Mutating a nanobody against a Desulfosporosinus protein

The target is a dinitrogenase iron-molybdenum cofactor biosynthesis domain-containing protein from Desulfosporosinus, and the sequence used here may represent just one domain. Its binding site spans helices, strands and loops, with a mixture of hydrophobic, polar and charged side chains.

Target sequence: MVIAIASIGGEISPHFGHSDGCMIYSLANQELTVNEFVNNPLARIKQGLFRQNHGKDNCSCRFFAEFLLHEIQFDVLVTGHIGDAASQLLSRRGVEVIANTKGNISDYLREYISKKGLTCPAFALS

The binder is a 114-residue nanobody (VHH) with the starting sequence: QVQLQESGGGLVQAGGSLRLSCAASGSDSSYETVGWYRQAPGKQREFVAISNQDGGVEAGSVKGRFTISRDNAKNTVYLQMNSLEPEDTAVYYCNVPRGRNTYWGQGTQVTVSA

Structure prediction before any mutation:
Amino acid sequence: MVIAIASIGGEISPHFGHSDGCMIYSLANQELTVNEFVNNPLARIKQGLFRQNHGKDNCSCRFFAEFLLHEIQFDVLVTGHIGDAASQLLSRRGVEVIANTKGNISDYLREYISKKGLTCPAFALS
Amino acid sequence: QVQLQESGGGLVQAGGSLRLSCAASGSDSSYETVGWYRQAPGKQREFVAISNQDGGVEAGSVKGRFTISRDNAKNTVYLQMNSLEPEDTAVYYCNVPRGRNTYWGQGTQVTVSA
């Protein structure tokens, strides 16, 4: 199982399309490990695209969701707010969207690990 | 199922240009997003560009030199590569996500000599 967490700084991004990218975690053999960080290619120009291309299907959320589907196969997305079009696109592709989440990524993952009884020895929780 | 075929690779001198093509067959993909990636020997695969029907985005490392475009009538996506550098030497792949799967082409070799 692969989990993507939309990130800005050390925090769960309040808005999916405005995130710096996603932290990618794998759950295998009851162990949660950090795989990589996937950059949002729109991070530098996300405000310009949002303002200039703001419409039903052209928001930064939808483009970033499409990009993630090209970058990595994943099962779960954790984020703050996410637009309906992007959420529906991900759900149609079999991704569970956990929206309207907030706070520090490390704290969220400590709760996730504790709740699931997982091991994460290399996990940086700061 | 979607089958992808890259073409247009080859040997070129630094400063030169190439145009790669990604043709999709099988299910109609004229409305899908198409991505370009590259992998140099001993390195991880790297994002190059992505296009949907509304536009395209190129990676920062190639922005201004590479441009992604598409021809929906031919169901083909292009990567125009200008001002090529030896660091651009890699196998270039296109991909398409469909359902729970991502489909990859076999790749086309690009070699840029000094």
């Amino acid at each position: 199982m692969v989990i993507a967490i939309a990130s800005i700084g050390g925090e769960i991004s309040p808005h999916f399309g405005h995130s710096d990218g996603c932290m990618i975690y794998s759950l295998a053999n009851q162990e949660l490990t950090v795989n990589e960080f996937v950059n949002n290619p729109l991070a530098r120009i996300k405000q310009g695209l949002f303002r200039q291309n703001h419409g039903k299907d052209n928001c930064s959320c939808r483009f970033f969701a499409e990009f993630l589907l090209h970058e990595i196969q994943f099962d779960v997305l954790v984020t703050g707010h996410i637009g309906d079009a992007a959420s529906q696109l991900l759900s149609r592709r079999g991704v569970e969207v956990i929206a309207n989440t907030k706070g520090n990524i490390s704290d969220y993952l400590r709760e996730y690990i504790s709740k699931k009884g997982l091991t994460c020895p290399a996990f940086a929780l700061s | 199922q979607v089958q992808l075929q890259e073409s247009g690779g080859g040997l070129v001198q630094a400063g030169g240009s190439l145009r790669l093509s990604c043709a999709a067959s099988g299910s109609d993909s004229s409305y899908e997003t198409v991505g370009w990636y590259r992998q140099a020997p001993g390195k991880q695969r790297e994002f190059v560009a992505i296009s949907n029907q509304d536009g395209g985005v190129e990676a920062g490392s190639v922005k201004g030199r590479f441009t992604i475009s598409r021809d929906n009538a031919k169901n083909t996506v292009y990567l125009q590569m200008n001002s090529l550098e030896p660091e651009d030497t890699a196998v270039y792949y296109c991909n398409v996500p469909r359902g729970r799967n991502t489909y990859w082409g076999q790749g086309t070799q690009v070699t840029v000599s000094a």

Residues are numbered sequentially along each chain, not by an antibody scheme. CDR1, CDR2 and CDR3 are the nanobody's variable loops, and the framework supports them. Every structure and verdict here comes from computation, and none from measurement. All mutations are in the binder. Each mutant is made from, and compared with, the working design, meaning the best one so far.

Q: What is the expected effect of Val34Ala + Gly99Ser on binding?

A: Binding is expected to diminish, so neither mutation is kept. Val34 in CDR1 only grazes target His70, and Gly99 in CDR3 only grazes target Arg93. The mutant has no reliable pose. A smaller residue at 34 could loosen the fold, or serine could restrict the loop, but the two effects cannot be separated.

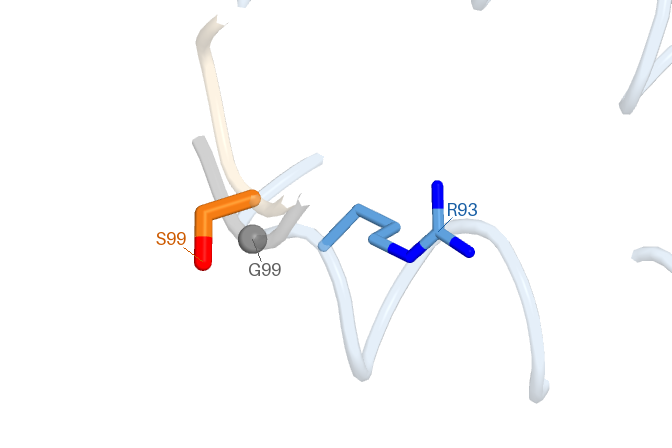
Gly99Ser near target Arg93, with the old side chain in gray, the new one in orange and target residues in blue. In every panel, a dashed line is a polar contact in that particular model; the text counts only contacts that most of the models share.

Q: Does Gly99Leu strengthen or weaken the complex?

A: It is predicted to weaken it and is dropped. Leucine puts a hydrophobic branch where glycine scarcely meets target Arg93, and no dependable pose results. With so little contact to lose, glycine may matter for its small size or its backbone freedom.

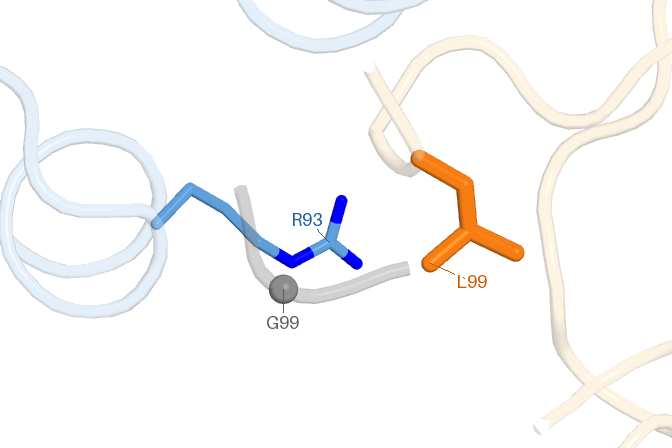
Gly99Leu, laid onto the earlier design's pose, with target Arg93.

Q: Does Thr102Ile impair binding?

A: No, predicted binding improves, and this becomes the working design. Thr102 in CDR3 hydrogen-bonds to the backbone of target Leu69, whereas isoleucine lies against target His70 and Ile72. Elsewhere, binder Phe47 gains contact with target Phe63, and binder Ile50 loses target Phe67. Hydrophobic contact apparently serves this spot better than the hydroxyl's bond.

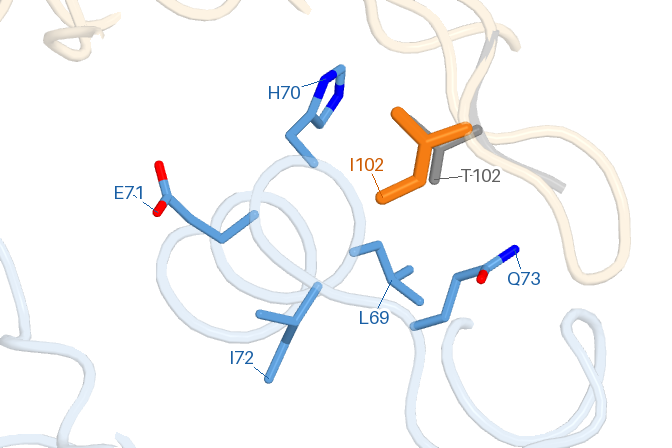
Thr102Ile with target Leu69, His70, Glu71, Ile72 and Gln73.

Q: How is Val34Tyr + Arg100Trp expected to affect binding?

A: Binding is expected to fall sharply, and the pair is discarded. Arg100 in CDR3 forms a salt bridge with target Asp75 and hydrogen-bonds to the backbone of target Phe74 and Gly94, while its own backbone bonds to target Gln73. Tryptophan cannot supply that charge, and tyrosine adds bulk where Val34 hardly reaches target His70. Either could explain why the pose becomes uncertain.

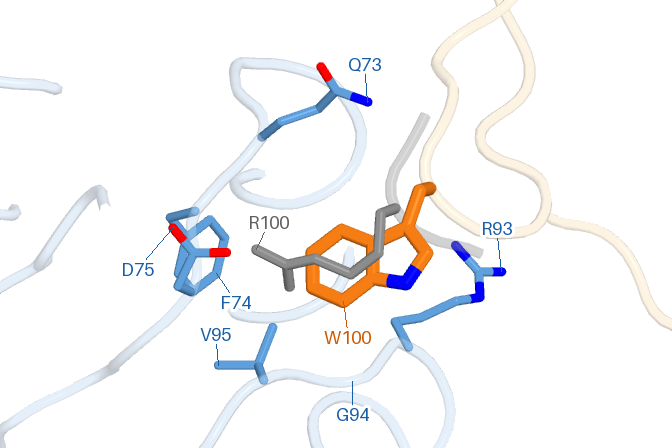
Arg100Trp with target Gln73, Phe74, Asp75, Arg93, Gly94 and Val95.

Q: Is the complex stronger or weaker with Arg100Gln?

A: It is modelled as weaker, so arginine stays. Glutamine preserves the backbone bond to target Gln73 but loses the salt bridge to target Asp75 and the bonds to target Phe74 and Gly94. Binder Phe47 also parts from target Phe63. A shorter, neutral amide seems unable to stand in for arginine's charged tip.

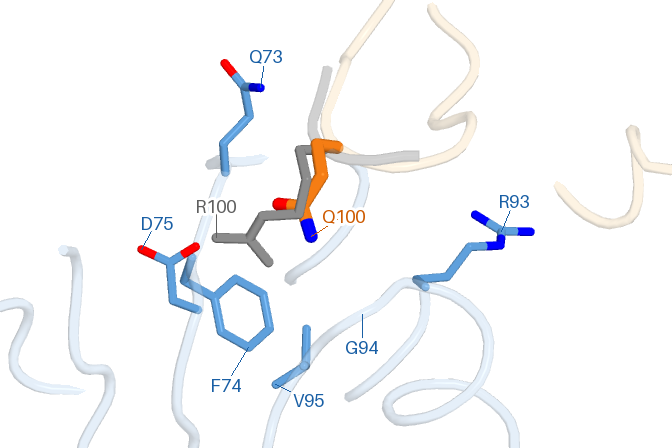
Arg100Gln with target Gln73, Phe74, Asp75, Arg93, Gly94 and Val95.

Q: Does Asn95Gly harm binding?

A: Yes, severely by prediction, and it is not kept. Asn95, at the base of CDR3, rests on target His70 and hydrogen-bonds to both its ring and its backbone. Glycine has no side chain to do this, and the mutant finds no convincing pose. The asparagine probably anchors the binder on the histidine.

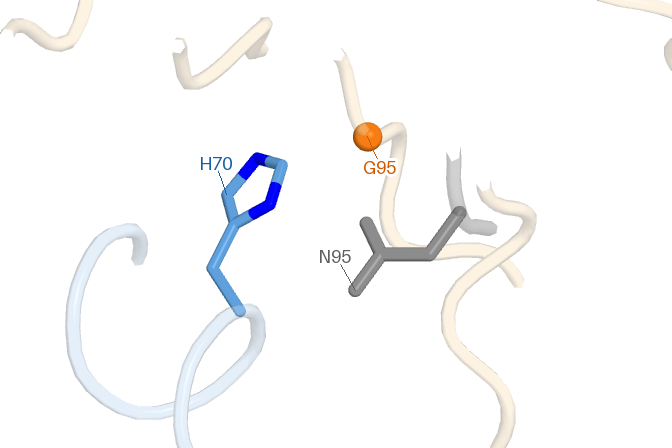
Asn95Gly with target His70.

Q: What effect should Arg100Ile have on binding?

A: A large loss is expected, and the mutant is set aside. Isoleucine offers neither a charge for target Asp75 nor side-chain hydrogen bonds for the target backbone nearby, and the pose is unreliable. A hydrocarbon likely leaves these polar groups without a partner.

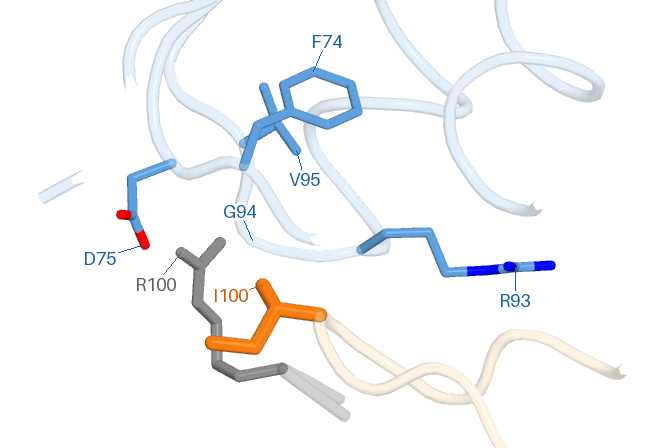
Arg100Ile with target Phe74, Asp75, Arg93, Gly94 and Val95.

Q: Does Thr33Leu strengthen or weaken the complex?

A: It greatly weakens the predicted complex and is dropped. Thr33 in CDR1 sits against target Glu66 and His70 and hydrogen-bonds to the histidine. Leucine is larger and has no hydroxyl, so crowding, the missing bond or both may explain why no trustworthy pose emerges.

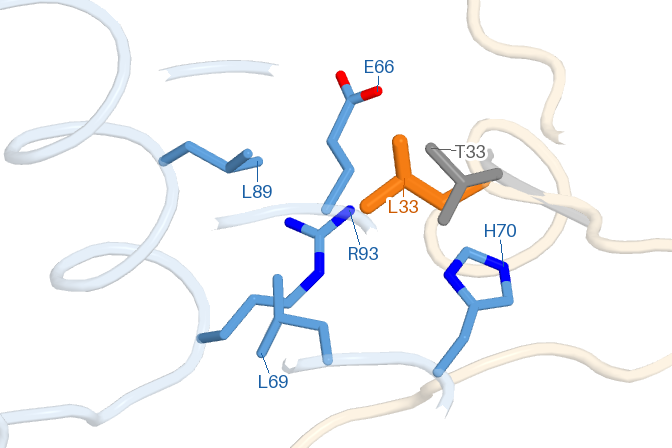
Thr33Leu with target Glu66, Leu69, His70, Leu89 and Arg93.

Q: Is binding impaired by Arg100Tyr?

A: Yes, predicted binding is badly impaired, so Arg100 remains. Tyrosine can donate a hydrogen bond, but it cannot reproduce arginine's salt bridge with target Asp75. The pose is too uncertain to read new contacts from, though the result again suggests that charge matters here.

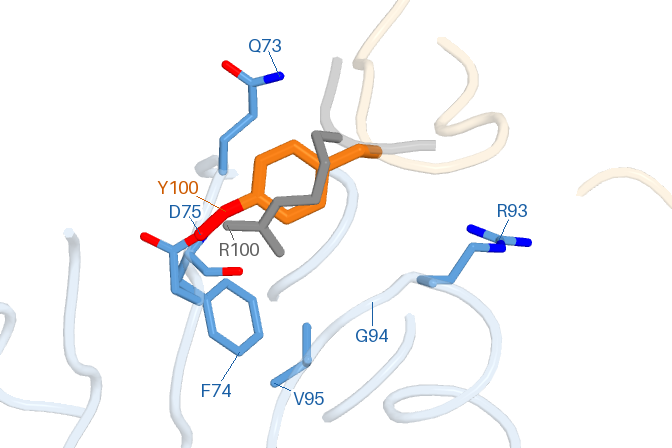
Arg100Tyr with target Gln73, Phe74, Asp75, Arg93, Gly94 and Val95.

Q: What is the expected effect of Thr33Ser?

A: It is expected to enhance binding, and it joins Thr102Ile in the working design. Like threonine, serine touches target Glu66 and His70 and hydrogen-bonds to the histidine. Binder Ile50 trades contact with target Glu66 for target Phe67. Shedding a methyl group may let the surfaces settle together, although the unchanged contacts at 33 do not explain the gain.

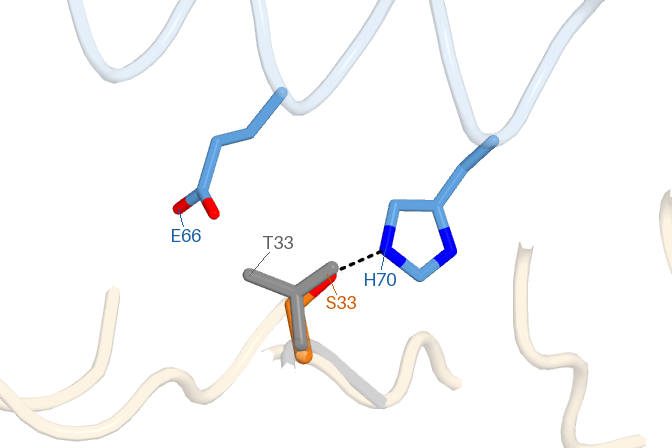
Thr33Ser with target Glu66 and His70.

Q: Does Asn95Gln make the complex stronger or weaker?

A: Weaker, according to the model, so asparagine stays. Glutamine makes the same contacts with target His70, hydrogen bonds included, but binder Ile102 loses its contact with that histidine. The extra methylene may disturb the fit, which suggests that length matters as well as the amide.

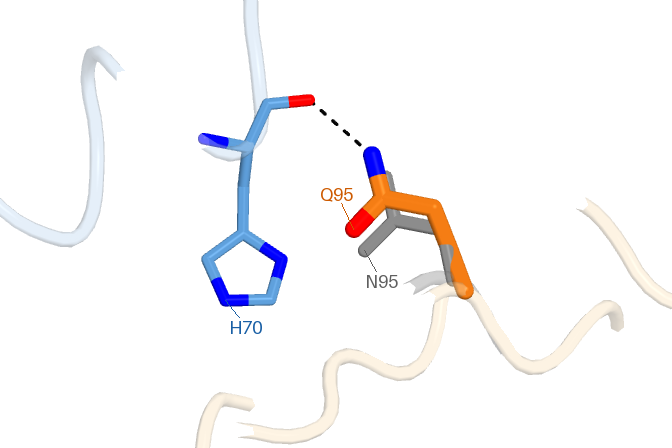
Asn95Gln with target His70.

Q: Does Ser33Phe + Gly35Pro impair binding?

A: Yes, a large loss is predicted, and both are discarded. Phenylalanine replaces the small hydroxyl side chain of Ser33, which bonds to target His70, with a bulky ring. Proline constrains the backbone where Gly35 brushes the same histidine. The mutant has no credible pose, and either CDR1 change could be responsible.

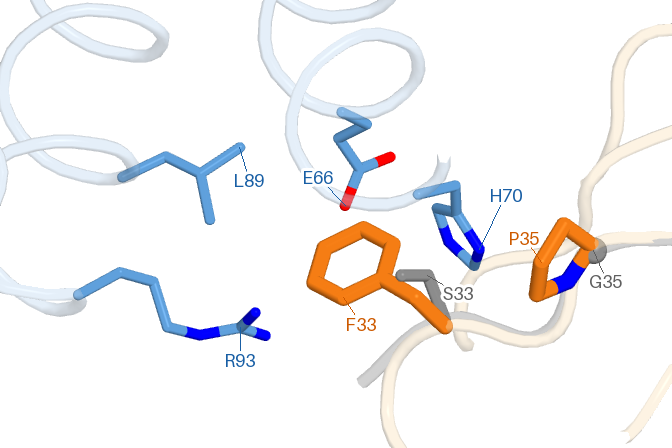
Ser33Phe + Gly35Pro, laid onto the earlier design's pose, with target Glu66, His70, Leu89 and Arg93.

Q: What should Asn101Gly do to binding?

A: It is expected to have little effect, and the working design stands. Asn101 in CDR3 hydrogen-bonds to target Gln73, which glycine hardly reaches. Binder Ile50 regains target Glu66, while binder Arg100 loses its bond to target Phe74. The bond from 101 appears dispensable, perhaps because water can replace it.

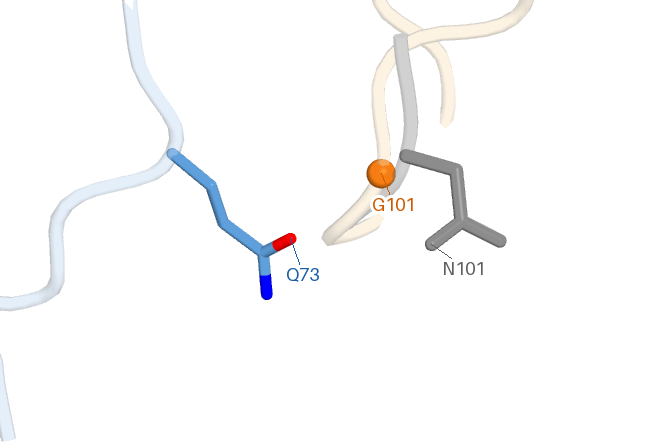
Asn101Gly with target Gln73.

Q: Does Asn101Thr strengthen or weaken the complex?

A: Neither, by prediction, so it is not adopted. Threonine also gives up the hydrogen bond and only skims target Gln73, and binder Ile102 slips off target His70. This supports the idea that the side chain at 101 contributes little.

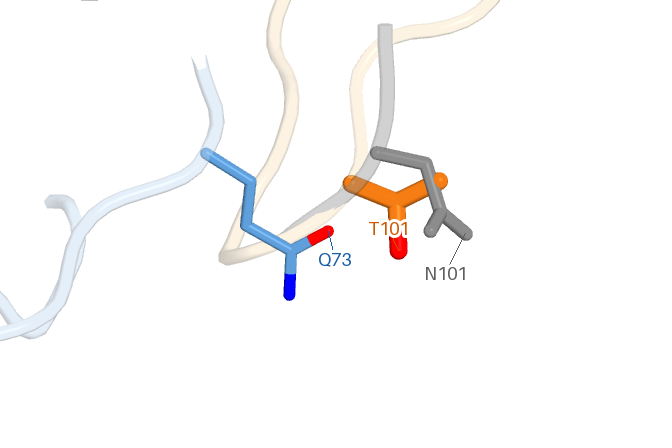
Asn101Thr with target Gln73.

Q: Does Asn52Phe + Val57Leu harm binding?

A: No, modelled binding improves, and both CDR2 mutations enter the working design. Asn52 by now makes only marginal contact with target Glu66, whereas phenylalanine lies against target Phe63 and Glu66. Val57 touches target Phe63, while leucine reaches target Pro41, Gln52 and Phe67.

Binder Gly56 and Glu58 also gain backbone-to-backbone hydrogen bonds with target Asn53 and Arg51, respectively, and Glu58 rests against that arginine. Binder Asn95 packs less closely on target His70, and binder Arg100 loses its bond to target Phe74. Fuller hydrophobic cover and pairing with the target strand plausibly outweigh these losses, but neither mutation can be credited alone.

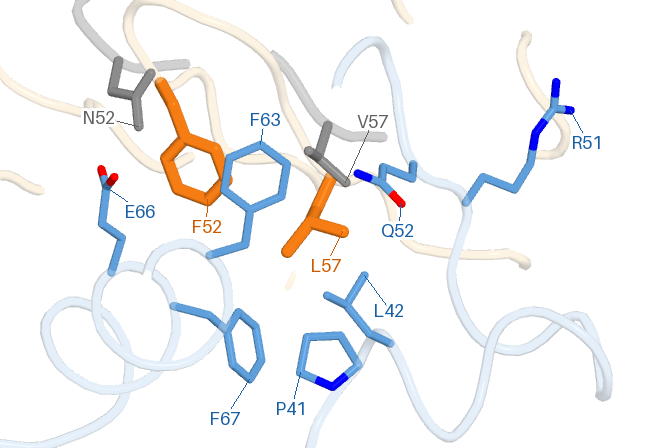
Asn52Phe + Val57Leu with target Pro41, Leu42, Arg51, Gln52, Phe63, Glu66 and Phe67.

Q: What is the expected effect of Gly56Thr on binding?

A: Essentially none is expected, so glycine stays. Threonine keeps this CDR2 position's backbone bond to target Asn53 and adds another hydrogen bond to it. Binder Leu57 gains target Phe50 and binder Lys63 gains target Arg51, but binder Glu58 loses its packing on that arginine, as does binder Arg100 on target Asp75 and Gly94. The gains and losses may cancel.

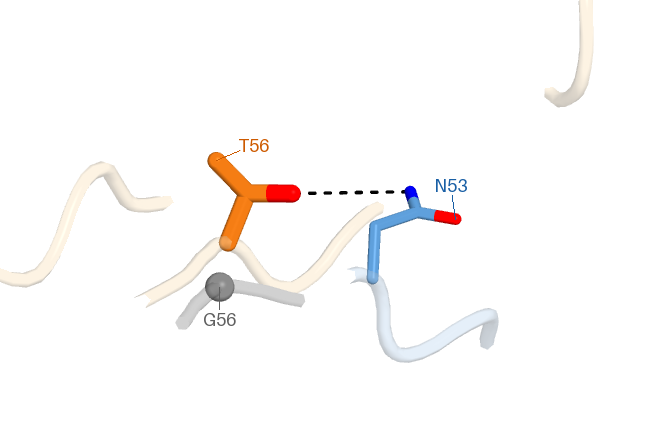
Gly56Thr with target Asn53.

Q: Is the complex strengthened or weakened by Val96His + Arg100Tyr?

A: It is predicted to be much weaker, and neither is kept. At CDR3 position 96, histidine grazes target His70 just as valine does. Tyr100 touches and hydrogen-bonds to target Asp75, and its backbone bonds to target Gln73, but the salt bridge and the contacts with target Gly94 are gone. Binder Asn101 and Ile102 gain contacts with target Gln73, while binder Leu57 loses target Phe67 and binder Glu58 no longer packs on target Arg51. Tyrosine's earlier result makes it the likelier cause, though His96 may contribute.

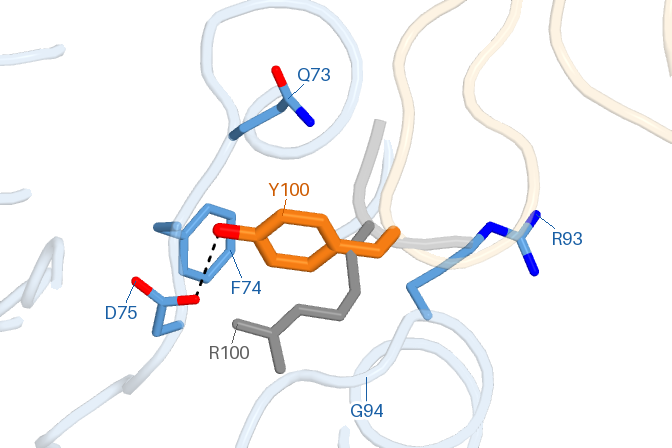
Arg100Tyr with target Gln73, Phe74, Asp75, Arg93 and Gly94.

Q: Does Ala59Ile + Gly99Trp impair binding?

A: Yes, predicted binding declines, and the pair is dropped. Ala59 in CDR2 scarcely meets target Leu49, while isoleucine nestles against target Pro41, Leu42, Ile45 and Phe63. Trp99, like glycine, only brushes target Arg93. However, binder Ser33 loses its packing on target His70, binder Phe47 leaves target Phe50, and binder Gly56 loses its bond to target Asn53. Binder Glu32 also approaches the like charge of target Glu66. These shifts may outweigh the new hydrophobic contact, and the value of Ile59 alone remains unknown.

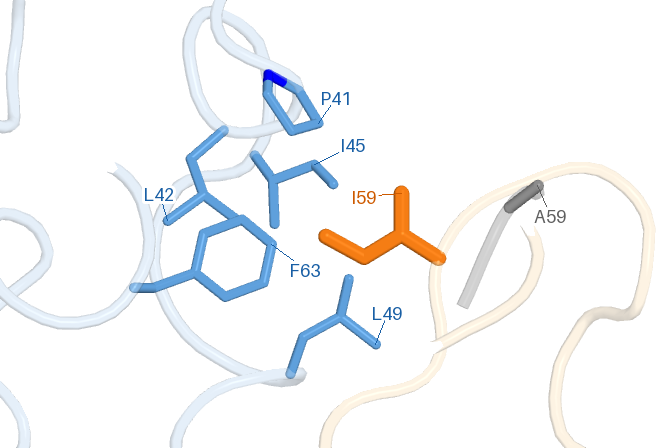
Ala59Ile with target Pro41, Leu42, Ile45, Leu49 and Phe63.

The best design overall carries Thr33Ser + Asn52Phe + Val57Leu + Thr102Ile. Its predicted binding is far better than that of the starting design, and its interface is modelled with confidence.

Final sequence: QVQLQESGGGLVQAGGSLRLSCAASGSDSSYESVGWYRQAPGKQREFVAISFQDGGLEAGSVKGRFTISRDNAKNTVYLQMNSLEPEDTAVYYCNVPRGRNIYWGQGTQVTVSA

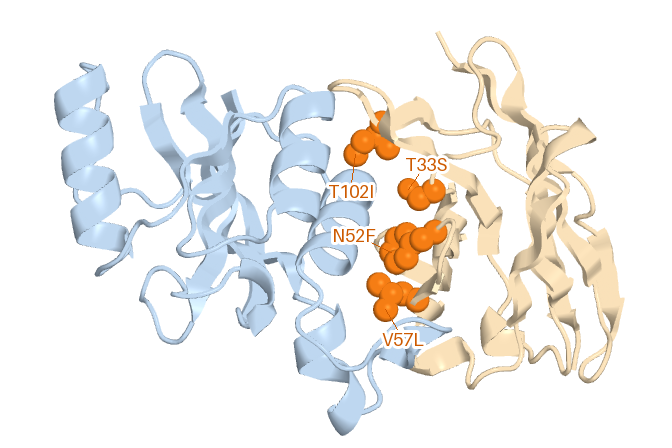
The whole final complex, with the target in pale blue, the binder in pale orange and the side chains that differ from the start as orange spheres.

The predictions favor a binder that closely surrounds target His70. That means a small hydroxyl side chain at binder position 33, preferably serine, asparagine at 95 and hydrophobic isoleucine at 102. Binder Tyr37 and Pro97 complete this cluster, with the tyrosine also bonding to target Glu71. Beside it, the predictions favor arginine at 100, whose positive charge pairs with target Asp75.

Over target Phe63 and Phe67, they favor hydrophobic side chains: binder Phe52 and Leu57, tested only together, alongside Phe47 and Ile50. Binder Gly56, Glu58 and Gly60 pair through their backbones with target Asn53, Arg51 and Leu49. Salt bridges join binder Glu58 to target Arg51 and binder Asp54 to target Arg62, though Asp54 also lies near the like charge of target Glu66.

Binder positions 56 and 101 tolerate the substitutions tried without predicted gain. The changes to avoid, on these predictions, are bulk at 33, removing or lengthening the amide at 95, a neutral residue at 100 and probably replacing Gly99.